The target is a bacterial protein of the Fic family, whose members typically transfer AMP onto other proteins. The site is an exposed strand edge with the loops and helices around it, and the starting design was a 90-residue minibinder.

Target sequence: MTNEEIEFLKESNAIEREYSDKALQDAIKAWQYLKKQDKLTDKVVLRTHELLTKRIMHPDASGRLRQCKVYIGGREGMEWRMIPDALDEWCKDANTSAKVPGIDGKHIKIDHVAYEKIHPFVDGNGRTGRMFLNWARIKAGLPILIIHEGAEQYEYYKWFEDPRA

Starting binder: MSEEVLVNIRARFRGPPSENSIAVSSDFLPVESVDELVAFLRKVGIEVSEEARAELERLFREGRNGKEPVKVAEQDGREVFVNAYLRRER

This is the structural model for those sequences.
């Protein structure tokens, strides 16, 4: 693993206020699994989440789509019964964007925002979403994107404020 | 009031989620007071204890960077945490 990949995982955990070495080890395992995948599928998404969270999350939640309401930024998110179909379509979009990323990865950014609006898990959506964003960037031949905790994190969260963004 | 507090809200599921569970994820949610935050949490089914409320009032008053979360609830299979930041520490 490169130093940039380690920094990406550390900062992605820090965005979620997760600073432990054990959480970083789990993120590394999830990332190494994800990097080996030629395409995203529902199973790949679930397994990545499971590897990230199995040490800290109940087995009925780790690697499992949520079956409850969610509030994201003060707004109710997607009805959970819609998630299986939405995630399947999202994976197809992400695989297309990994081949046709747009200027500076514009399509990959759009996919990331869409993933977080689906919000498929009770927790771990930010960290897994950022892993899938960088998976697609690497497949597209783009540099990994590192969002640092703090000022960059604040700017990053603006991606989700405008319905048309 | 010119001072806003920005809060991050996270639910961590240590127990099994149920159909009555509500996941919460908010980042840099602006609130003007602890009362406003508590009202929002109640709206999404989270009851804040008197002890947690007192900790939030201290946190809002002291304006510390929110790297140490306050646990405000443990209910419905989840622990709910709040971090608070002053506007100038964005």
């Amino acid at each position: 693993m490169t130093n940039e990949e380690i920094e990406f995982l550390k900062e992605s955990n820090a965005i979620e206020r997760e600073y432990s070495d054990k959480a970083l080890q789990d993120a590394i395992k999830a990332w190494q699994y994800l990097k080996k995948q030629d395409k995203l599928t529902d199973k790949v998404v679930l397994r990545t989440h499971e590897l990230l969270t199995k040490r800290i999350m109940h087995p009925d939640a780790s690697g499992r789509l949520r079956q409850c309401k969610v509030y994201i930024g003060g707004r109710e998110g997607m009805e959970w019964r819609m998630i299986p179909d939405a995630l399947d379509e999202w994976c197809k979009d992400a695989n297309t964007s990994a081949k046709v990323p747009g200027i500076d990865g514009k399509h990959i950014k759009i996919d990331h925002v869409a993933y977080e609006k689906i919000h498929p898990f009770v927790d771990g959506n930010g960290r897994t979403g950022r892993m899938f964003l960088n998976w697609a960037r690497i497949k597209a031949g783009l540099p990994i994107l590192i969002i640092h905790e703090g000022a960059e994190q604040y700017e990053y969260y603006k991606w989700f404020e405008d319905p048309r963004a | 009031m010119s001072e806003e507090v920005l809060v991050n809200i996270r639910a961590r599921f240590r127990g099994p989620p149920s159909e009555n569970s509500i996941a919460v994820s908010s980042d840099f949610l602006p609130v003007e007071s602890v009362d406003e935050l508590v009202a929002f949490l109640r709206k999404v089914g989270i009851e804040v204890s008197e002890e947690a409320r007192a900790e939030l009032e201290r946190l809002f008053r002291e304006g510390r960077n929110g790297k140490e979360p306050v646990k405000v609830a443990e209910q419905d299979g989840r622990e709910v945490f709040v971090n608070a930041y002053l506007r100038r520490e964005r």

In the starting model, the binder's second strand paired with that edge, with Ala23 and Ser25 making backbone hydrogen bonds along target Lys69, Tyr71 and Gly73. On one side, binder Phe13 rested on target Val122. On the other, binder Asp27 and Phe28 met the helix carrying target Tyr154 and Tyr157.

Every structure and outcome here is a computed prediction, and none was measured in a lab. Each candidate added swaps to the best binder so far, called the reference, and was compared with it.

## Candidate 1

Phe13Ser/Phe40Tyr changed two aromatics. Phe13, in the first strand, packed on target Val122 and made a backbone hydrogen bond with His58, while Phe40, in the first helix, lay against target Gly74. In this model, the pair appeared to leave the binder worse at binding the target. No reliable pose emerged. Serine may have left Val122 uncovered, though the added hydroxyl at position 40 could also have interfered.

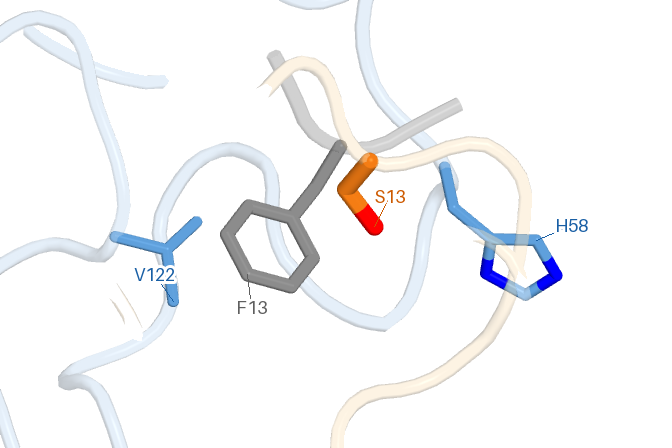
Phe13Ser beside target His58 and Val122, with the old side chain gray, the new one orange and target residues blue. Only one of the repeated predictions is pictured each time, with dashes for its possible hydrogen bonds; only those that persist from model to model count as bonds in the text.

## Candidate 2

Arg10Lys/Ala23Met altered the first-strand arginine that formed a salt bridge with target Glu16, and the pairing-strand alanine that sat against target Val70 and Val122. The predicted interaction with the target suffered, and the binder could not be placed with confidence. Methionine may have crowded the strand pairing, and lysine keeps arginine's charge but offers less reach and fewer hydrogen bonds.

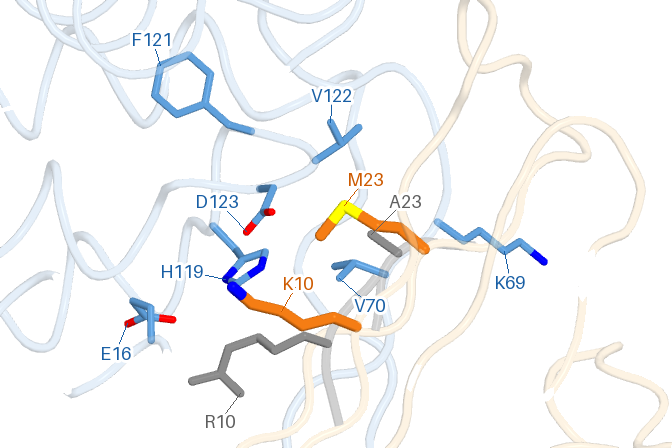
Ala23Met and Arg10Lys among target residues including Glu16, Val70 and Val122.

## Candidate 3

Ser21Trp/Tyr85Gln replaced a loop serine that grazed target Cys68 and Lys69, and a fifth-strand tyrosine that packed and hydrogen-bonded with target Arg17. Taken together, the swaps appeared to favor binding in the model, and this became the reference.

Trp21 spread over target Ala61, Cys68 and Val122, while Gln85 only brushed Arg17. Binder Arg10 gained a hydrogen bond to the backbone of target Ile15, Phe13 added packing on target Asp123, and Arg14 traded its hydrogen bond to target Ile56 for packing. Covering a nonpolar patch with tryptophan could plausibly have helped, but neither swap was tested alone.

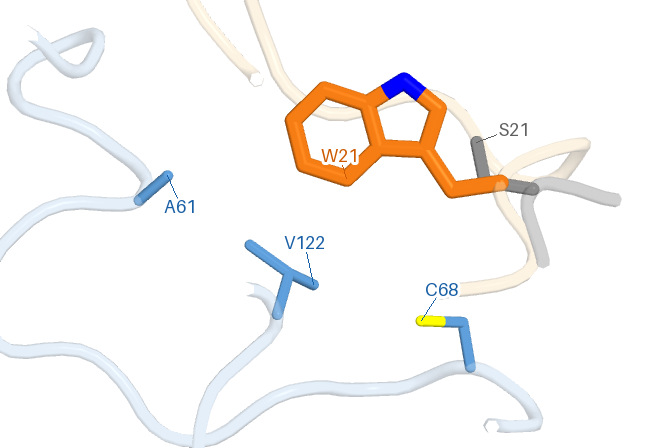
Ser21Trp with target Ala61, Cys68 and Val122.

## Candidate 4

Arg14His/Ile22Gln changed a loop residue resting on target Ile56 and a pairing-strand residue packed against target Lys69 and Tyr71. The call was that predicted binding fell sharply. With no dependable pose, the cause was uncertain, but glutamine is less suited than isoleucine both to forming a strand and to covering a tyrosine ring.

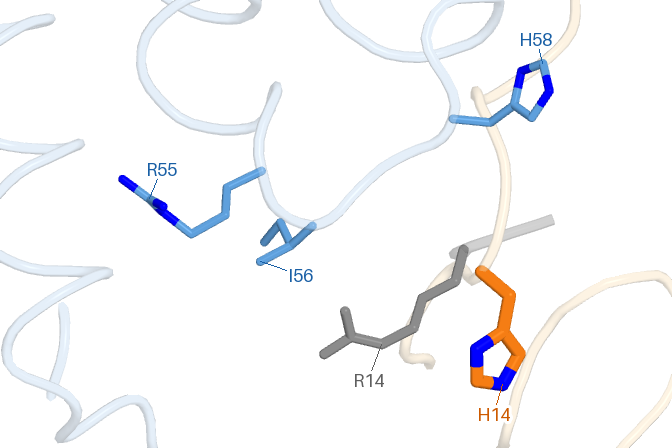
Arg14His, laid onto the reference pose, near target Arg55, Ile56 and His58.

## Candidate 5

Phe13Trp/Ile22Leu/Asp27Asn made three conservative changes. Phe13 had packed on target Val122 and Asp123, Ile22 on target Lys69 and Tyr71, and the loop residue Asp27 had packed and hydrogen-bonded with target Tyr157. In this model, the set left the binder much worse at binding, without a credible pose. Similar chemistry was not enough, perhaps because of a bulkier ring, altered branching or the lost charge.

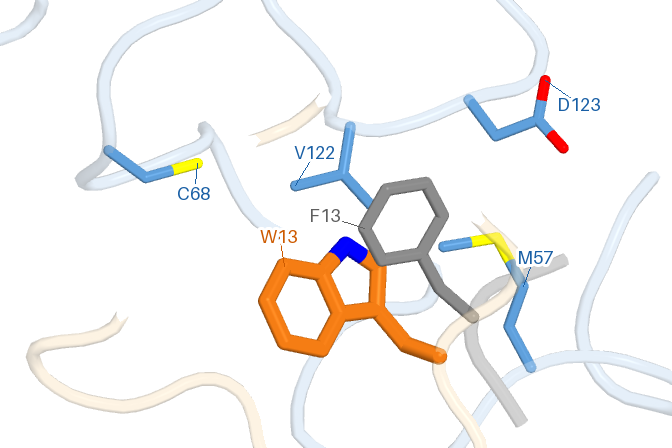
Phe13Trp with target Met57, Cys68, Val122 and Asp123.

## Candidate 6

Phe13Arg/Phe40Met/Val44Asn replaced the ring on target Val122 and two helix residues, Phe40 against target Tyr71 and Gly74, and Val44 against Tyr71. The modelled interaction suffered badly, and no convincing complex formed. Putting polar groups at positions 13 and 44 probably weakened nonpolar packing on both sides of the paired strands.

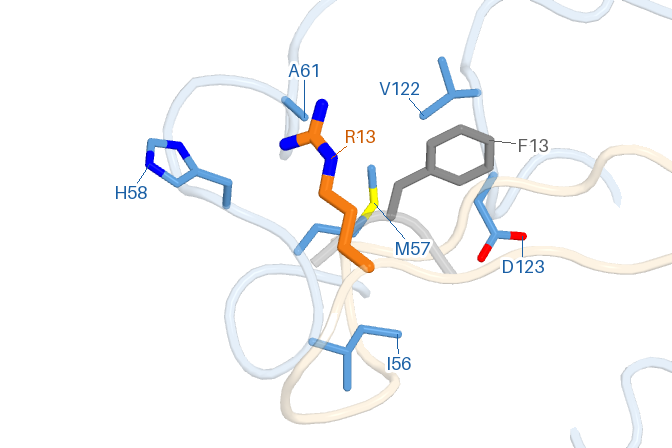
Phe13Arg, laid onto the reference pose, among target residues including His58, Val122 and Asp123.

## Candidate 7

Gly15Ala/Trp21Phe/Val44Asn changed a loop glycine that skimmed target His58, the tryptophan over target Ala61, Cys68 and Val122, and the valine on target Tyr71. As a group, they appeared to disfavor predicted binding strongly. The binder's position was unresolved. Val44Asn was shared with the previous candidate, making it a suspect, although losing glycine's flexibility could also have strained the loop.

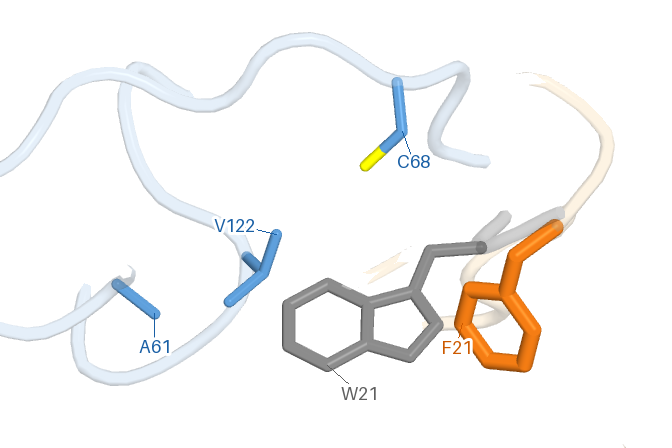
Trp21Phe with target Ala61, Cys68 and Val122.

## Candidate 8

Pro16Leu/Ala23Lys replaced the loop proline on target His58 and the alanine facing target Val70 and Val122. Predicted binding dropped steeply, with no trustworthy pose. A long, charged lysine would be hard to fit between those valines, and removing the proline may have loosened its loop.

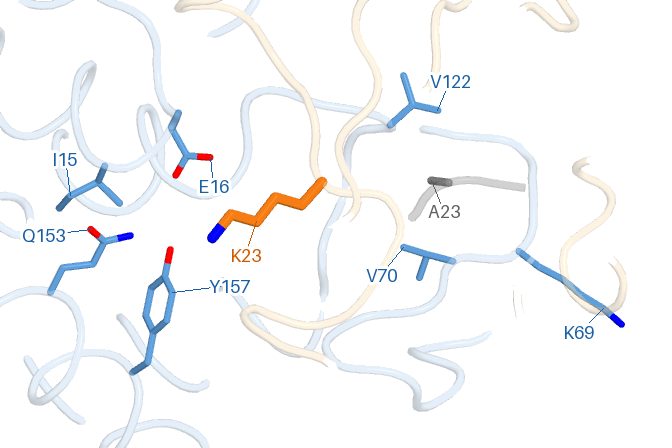
Ala23Lys, laid onto the reference pose, among target residues including Lys69, Val70 and Val122.

## Candidate 9

Ala11Met/Arg12Met/Phe13Met rewrote part of the first strand. Ala11 had grazed target Asp123, Arg12 had no lasting contact, and Phe13 packed on target Val122 and Asp123. In this model, the binder came out about as good at binding as before, and the reference was kept.

Met13 still packed on Val122, while Met11 and Met12 only brushed Asp123. Binder Lys67 gained contact with target Tyr19, but Arg14 lost target Ile56 and Trp21 lost target Ala61. A flexible nonpolar side chain could apparently stand in for the ring at position 13, at least in this company.

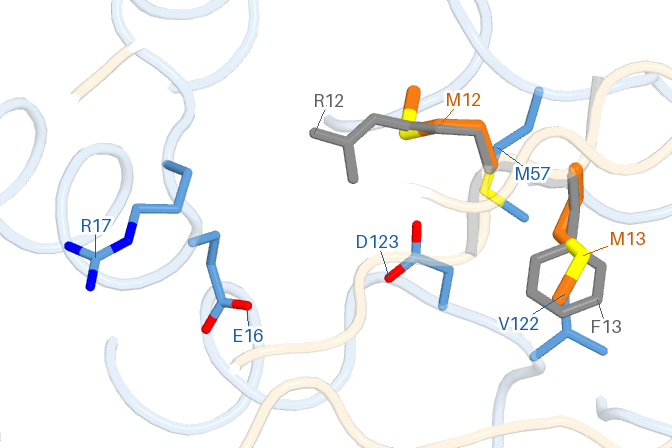
Phe13Met and Arg12Met near target residues including Met57, Val122 and Asp123.

## Candidate 10

Asn8Trp/Pro16Thr/Asp27Leu changed a first-strand residue just reaching target Arg17, the proline on target His58, and the aspartate hydrogen-bonded to target Tyr157. The predicted interaction suffered heavily.

The binder shifted. Trp8 packed on target Arg17, Thr16 hydrogen-bonded to target Asp60, and Leu27 packed on target Ile72 and Tyr157. Binder Arg10 and Glu19 formed salt bridges with target Asp123 and Arg81, respectively. These additions evidently did not make up for the disturbance, which included losing the hydrogen bonds to target Tyr157 and Ile15.

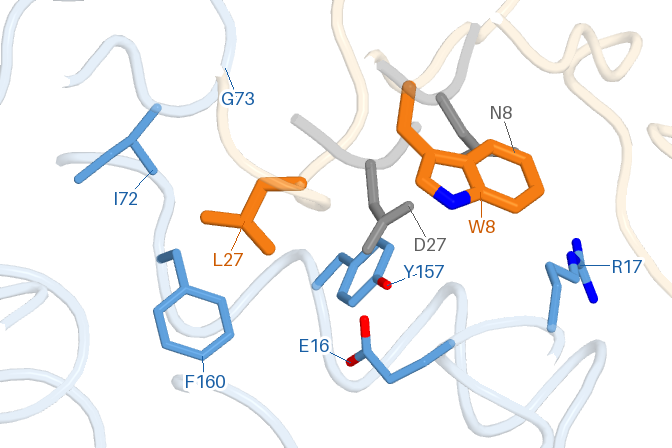
Asp27Leu and Asn8Trp near target Arg17, Ile72 and Tyr157, with the old binder laid onto the new pose.

## Candidate 11

Pro16Ser/Ser25Phe/Arg88Tyr altered the proline on target His58, the serine paired with the backbone of target Tyr71 and Gly73, and a tail arginine hydrogen-bonded to target Tyr154. Together they appeared strongly unfavorable to modelled binding, and no pose was well supported. A ring at position 25 may have obstructed the close approach of the backbones, though the loop had also lost its proline again.

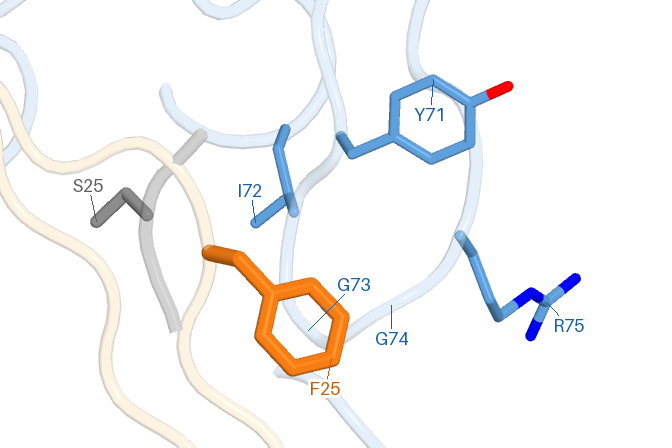
Ser25Phe, laid onto the reference pose, beside target Tyr71 through Arg75.

## Candidate 12

Arg10Lys/Ala23Asp/Asn83Asp changed the arginine bound to target Ile15 and Glu16, the alanine against target Val70 and Val122, and a fifth-strand residue grazing target Arg17. The prediction put binding far down, with the docking left uncertain. Burying aspartate against valines is costly, but Arg10Lys, repeated from candidate 2, could have shared the blame.

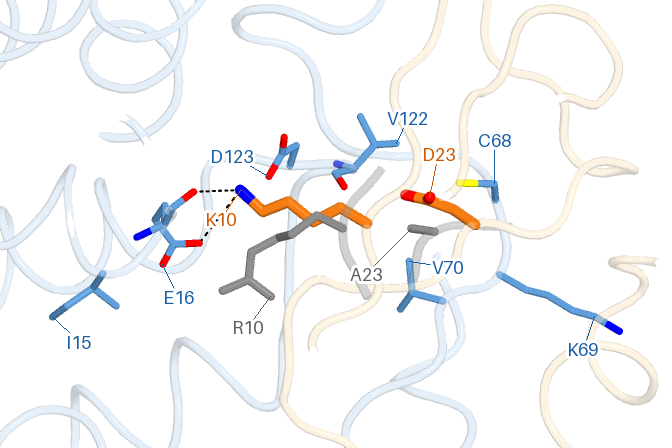
Ala23Asp and Arg10Lys among target residues including Ile15, Glu16, Val70 and Val122.

## Candidate 13

Phe13Asn/Ser26Asn replaced the ring on target Val122 and Asp123 and the pairing-strand serine that hydrogen-bonded to the backbone of target Gly73 and Gly74. In this model, the pair left the binder far worse at binding.

Asn13 made only glancing contacts, and Asn26 kept the bond to Gly74 but not Gly73. Binder Arg10 moved its backbone hydrogen bond from target Ile15 to Glu16, and Trp21 lost target Ala61. Unlike methionine, the short, polar asparagine seemed unable to cover Val122, although position 26 may also have contributed.

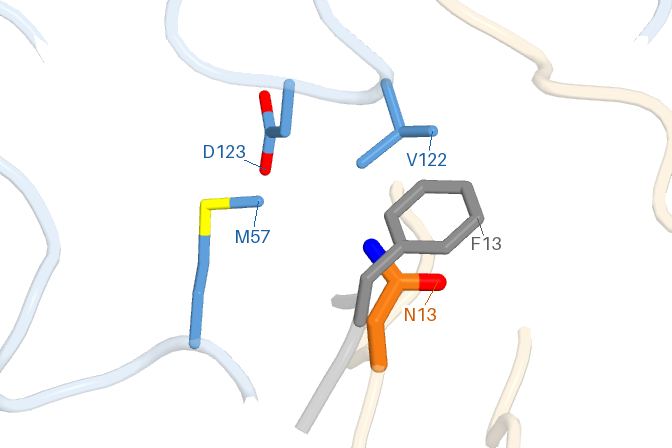
Phe13Asn with target Met57, Val122 and Asp123.

## Candidate 14

Arg14Val/Ile22Gln/Ala23Gln changed the arginine on target Ile56, the isoleucine on target Lys69 and Tyr71, and the alanine against target Val70 and Val122. The computed interaction suffered greatly, and the model settled on no clear arrangement. The glutamines probably brought polar bulk to both faces of the pairing strand, each of which had made nonpolar contacts.

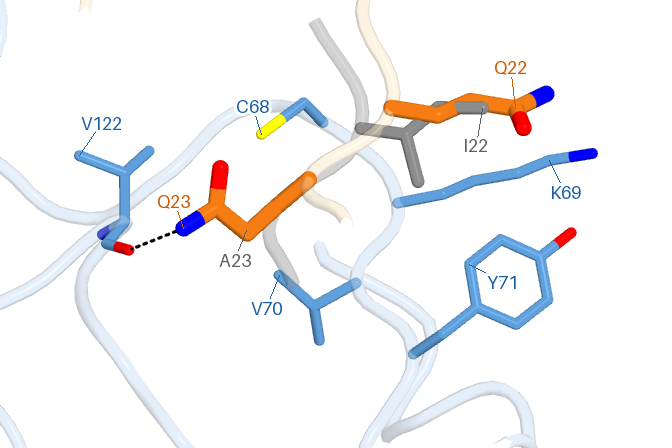
Ala23Gln and Ile22Gln along target Cys68 through Tyr71 and near Val122.

## Candidate 15

Ala11Ser/Trp21Ser/Arg88Pro changed the alanine grazing target Asp123, the tryptophan over target Ala61, Cys68 and Val122, and the tail arginine hydrogen-bonded to target Tyr154. Taken together, they appeared to favor predicted binding, and this became the reference.

Pro88 packed on target Ala151 and Tyr154, Ser21 packed on Cys68, and Ser11 only brushed Val122 and Asp123. Binder Glu19 reached target Trp80, while Asn65 and Asn83 engaged target Arg17. The contacts of binder Arg10 with Ile15, Phe13 with Asp123 and Ile22 with Lys69 lapsed. Proline may have steadied the tail against the target helix, though its effect was not isolated. The tryptophan was dispensable in this setting.

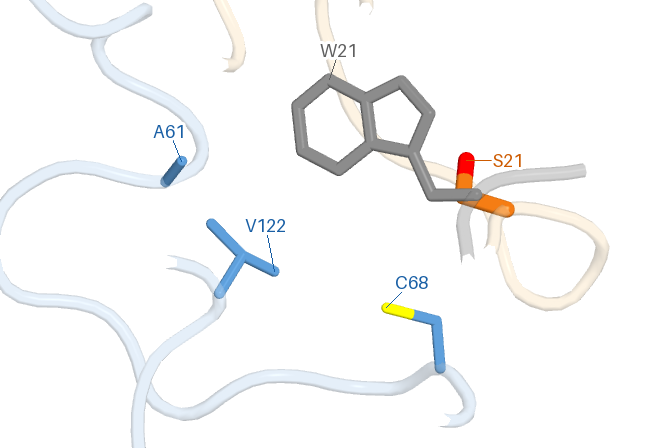
Trp21Ser with target Ala61, Cys68 and Val122.

## Candidate 16

Arg12Lys/Phe40Gln/Gln85Ile replaced an arginine skimming target Asp123, the ring on target Gly74, and a glutamine lightly touching target Arg17 and Gln153. The call was a large fall in predicted binding.

The pose shifted, with Lys12 forming a salt bridge to target Glu18 and neither Gln40 nor Ile85 holding a contact. Binder Leu6 and Asn8 met target Tyr154 and Tyr157, but Arg10 lost its salt bridge to target Glu16 and Phe13 its backbone bond to target His58. Removing the ring at position 40 may have unseated the binder.

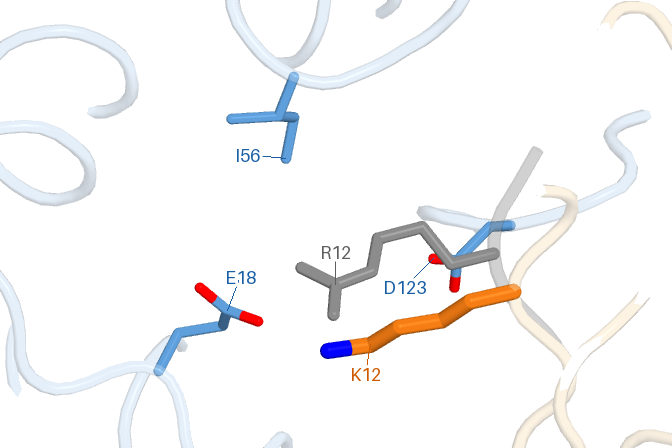
Arg12Lys with target Glu18, Ile56 and Asp123.

## The resulting design

Candidate 15 was the best overall, with a confidently modelled interface and much better predicted binding than the start. It carried Ala11Ser/Tyr85Gln/Arg88Pro, position 21 having returned to its original serine.

Final binder: MSEEVLVNIRSRFRGPPSENSIAVSSDFLPVESVDELVAFLRKVGIEVSEEARAELERLFREGRNGKEPVKVAEQDGREVFVNAQLRPER

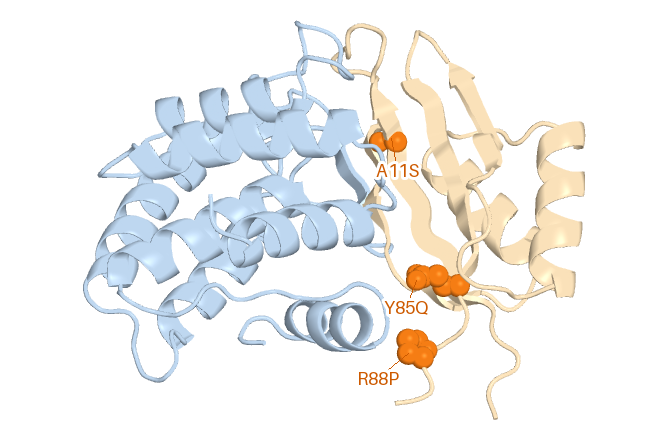
The final complex, with the target pale blue, the binder pale orange and side chains that differ from the start as orange spheres.

## What the target wants

Every swap came with others, so these preferences are inferences. The predictions favored a strand paired with target Lys69 through Gly73, keeping small side chains at binder positions 23, 25 and 26. Every larger replacement for Ala23, whether nonpolar, polar or charged, came with loss of a reliable pose.

Around that strand, they favored nonpolar packing: phenylalanine or possibly methionine at binder position 13 on target Val122, Ile22 and Val44 on target Tyr71, Phe40 on target Gly74, and Pro16 on target His58. Binder Arg10 supplied the salt bridge to target Glu16, and Asp27 the hydrogen bond to target Tyr157. Binder Phe28 and Pro88 covered the helix around target Tyr154, while positions 11 and 21 accepted more varied side chains.

The predictions argued against bulk in the strand pairing, polar replacements at the packing positions, and assuming that a conservative swap is safe. New contacts gained in a shifted pose accompanied much weaker predicted binding, so the models favored preserving the central pairing and adjusting its periphery.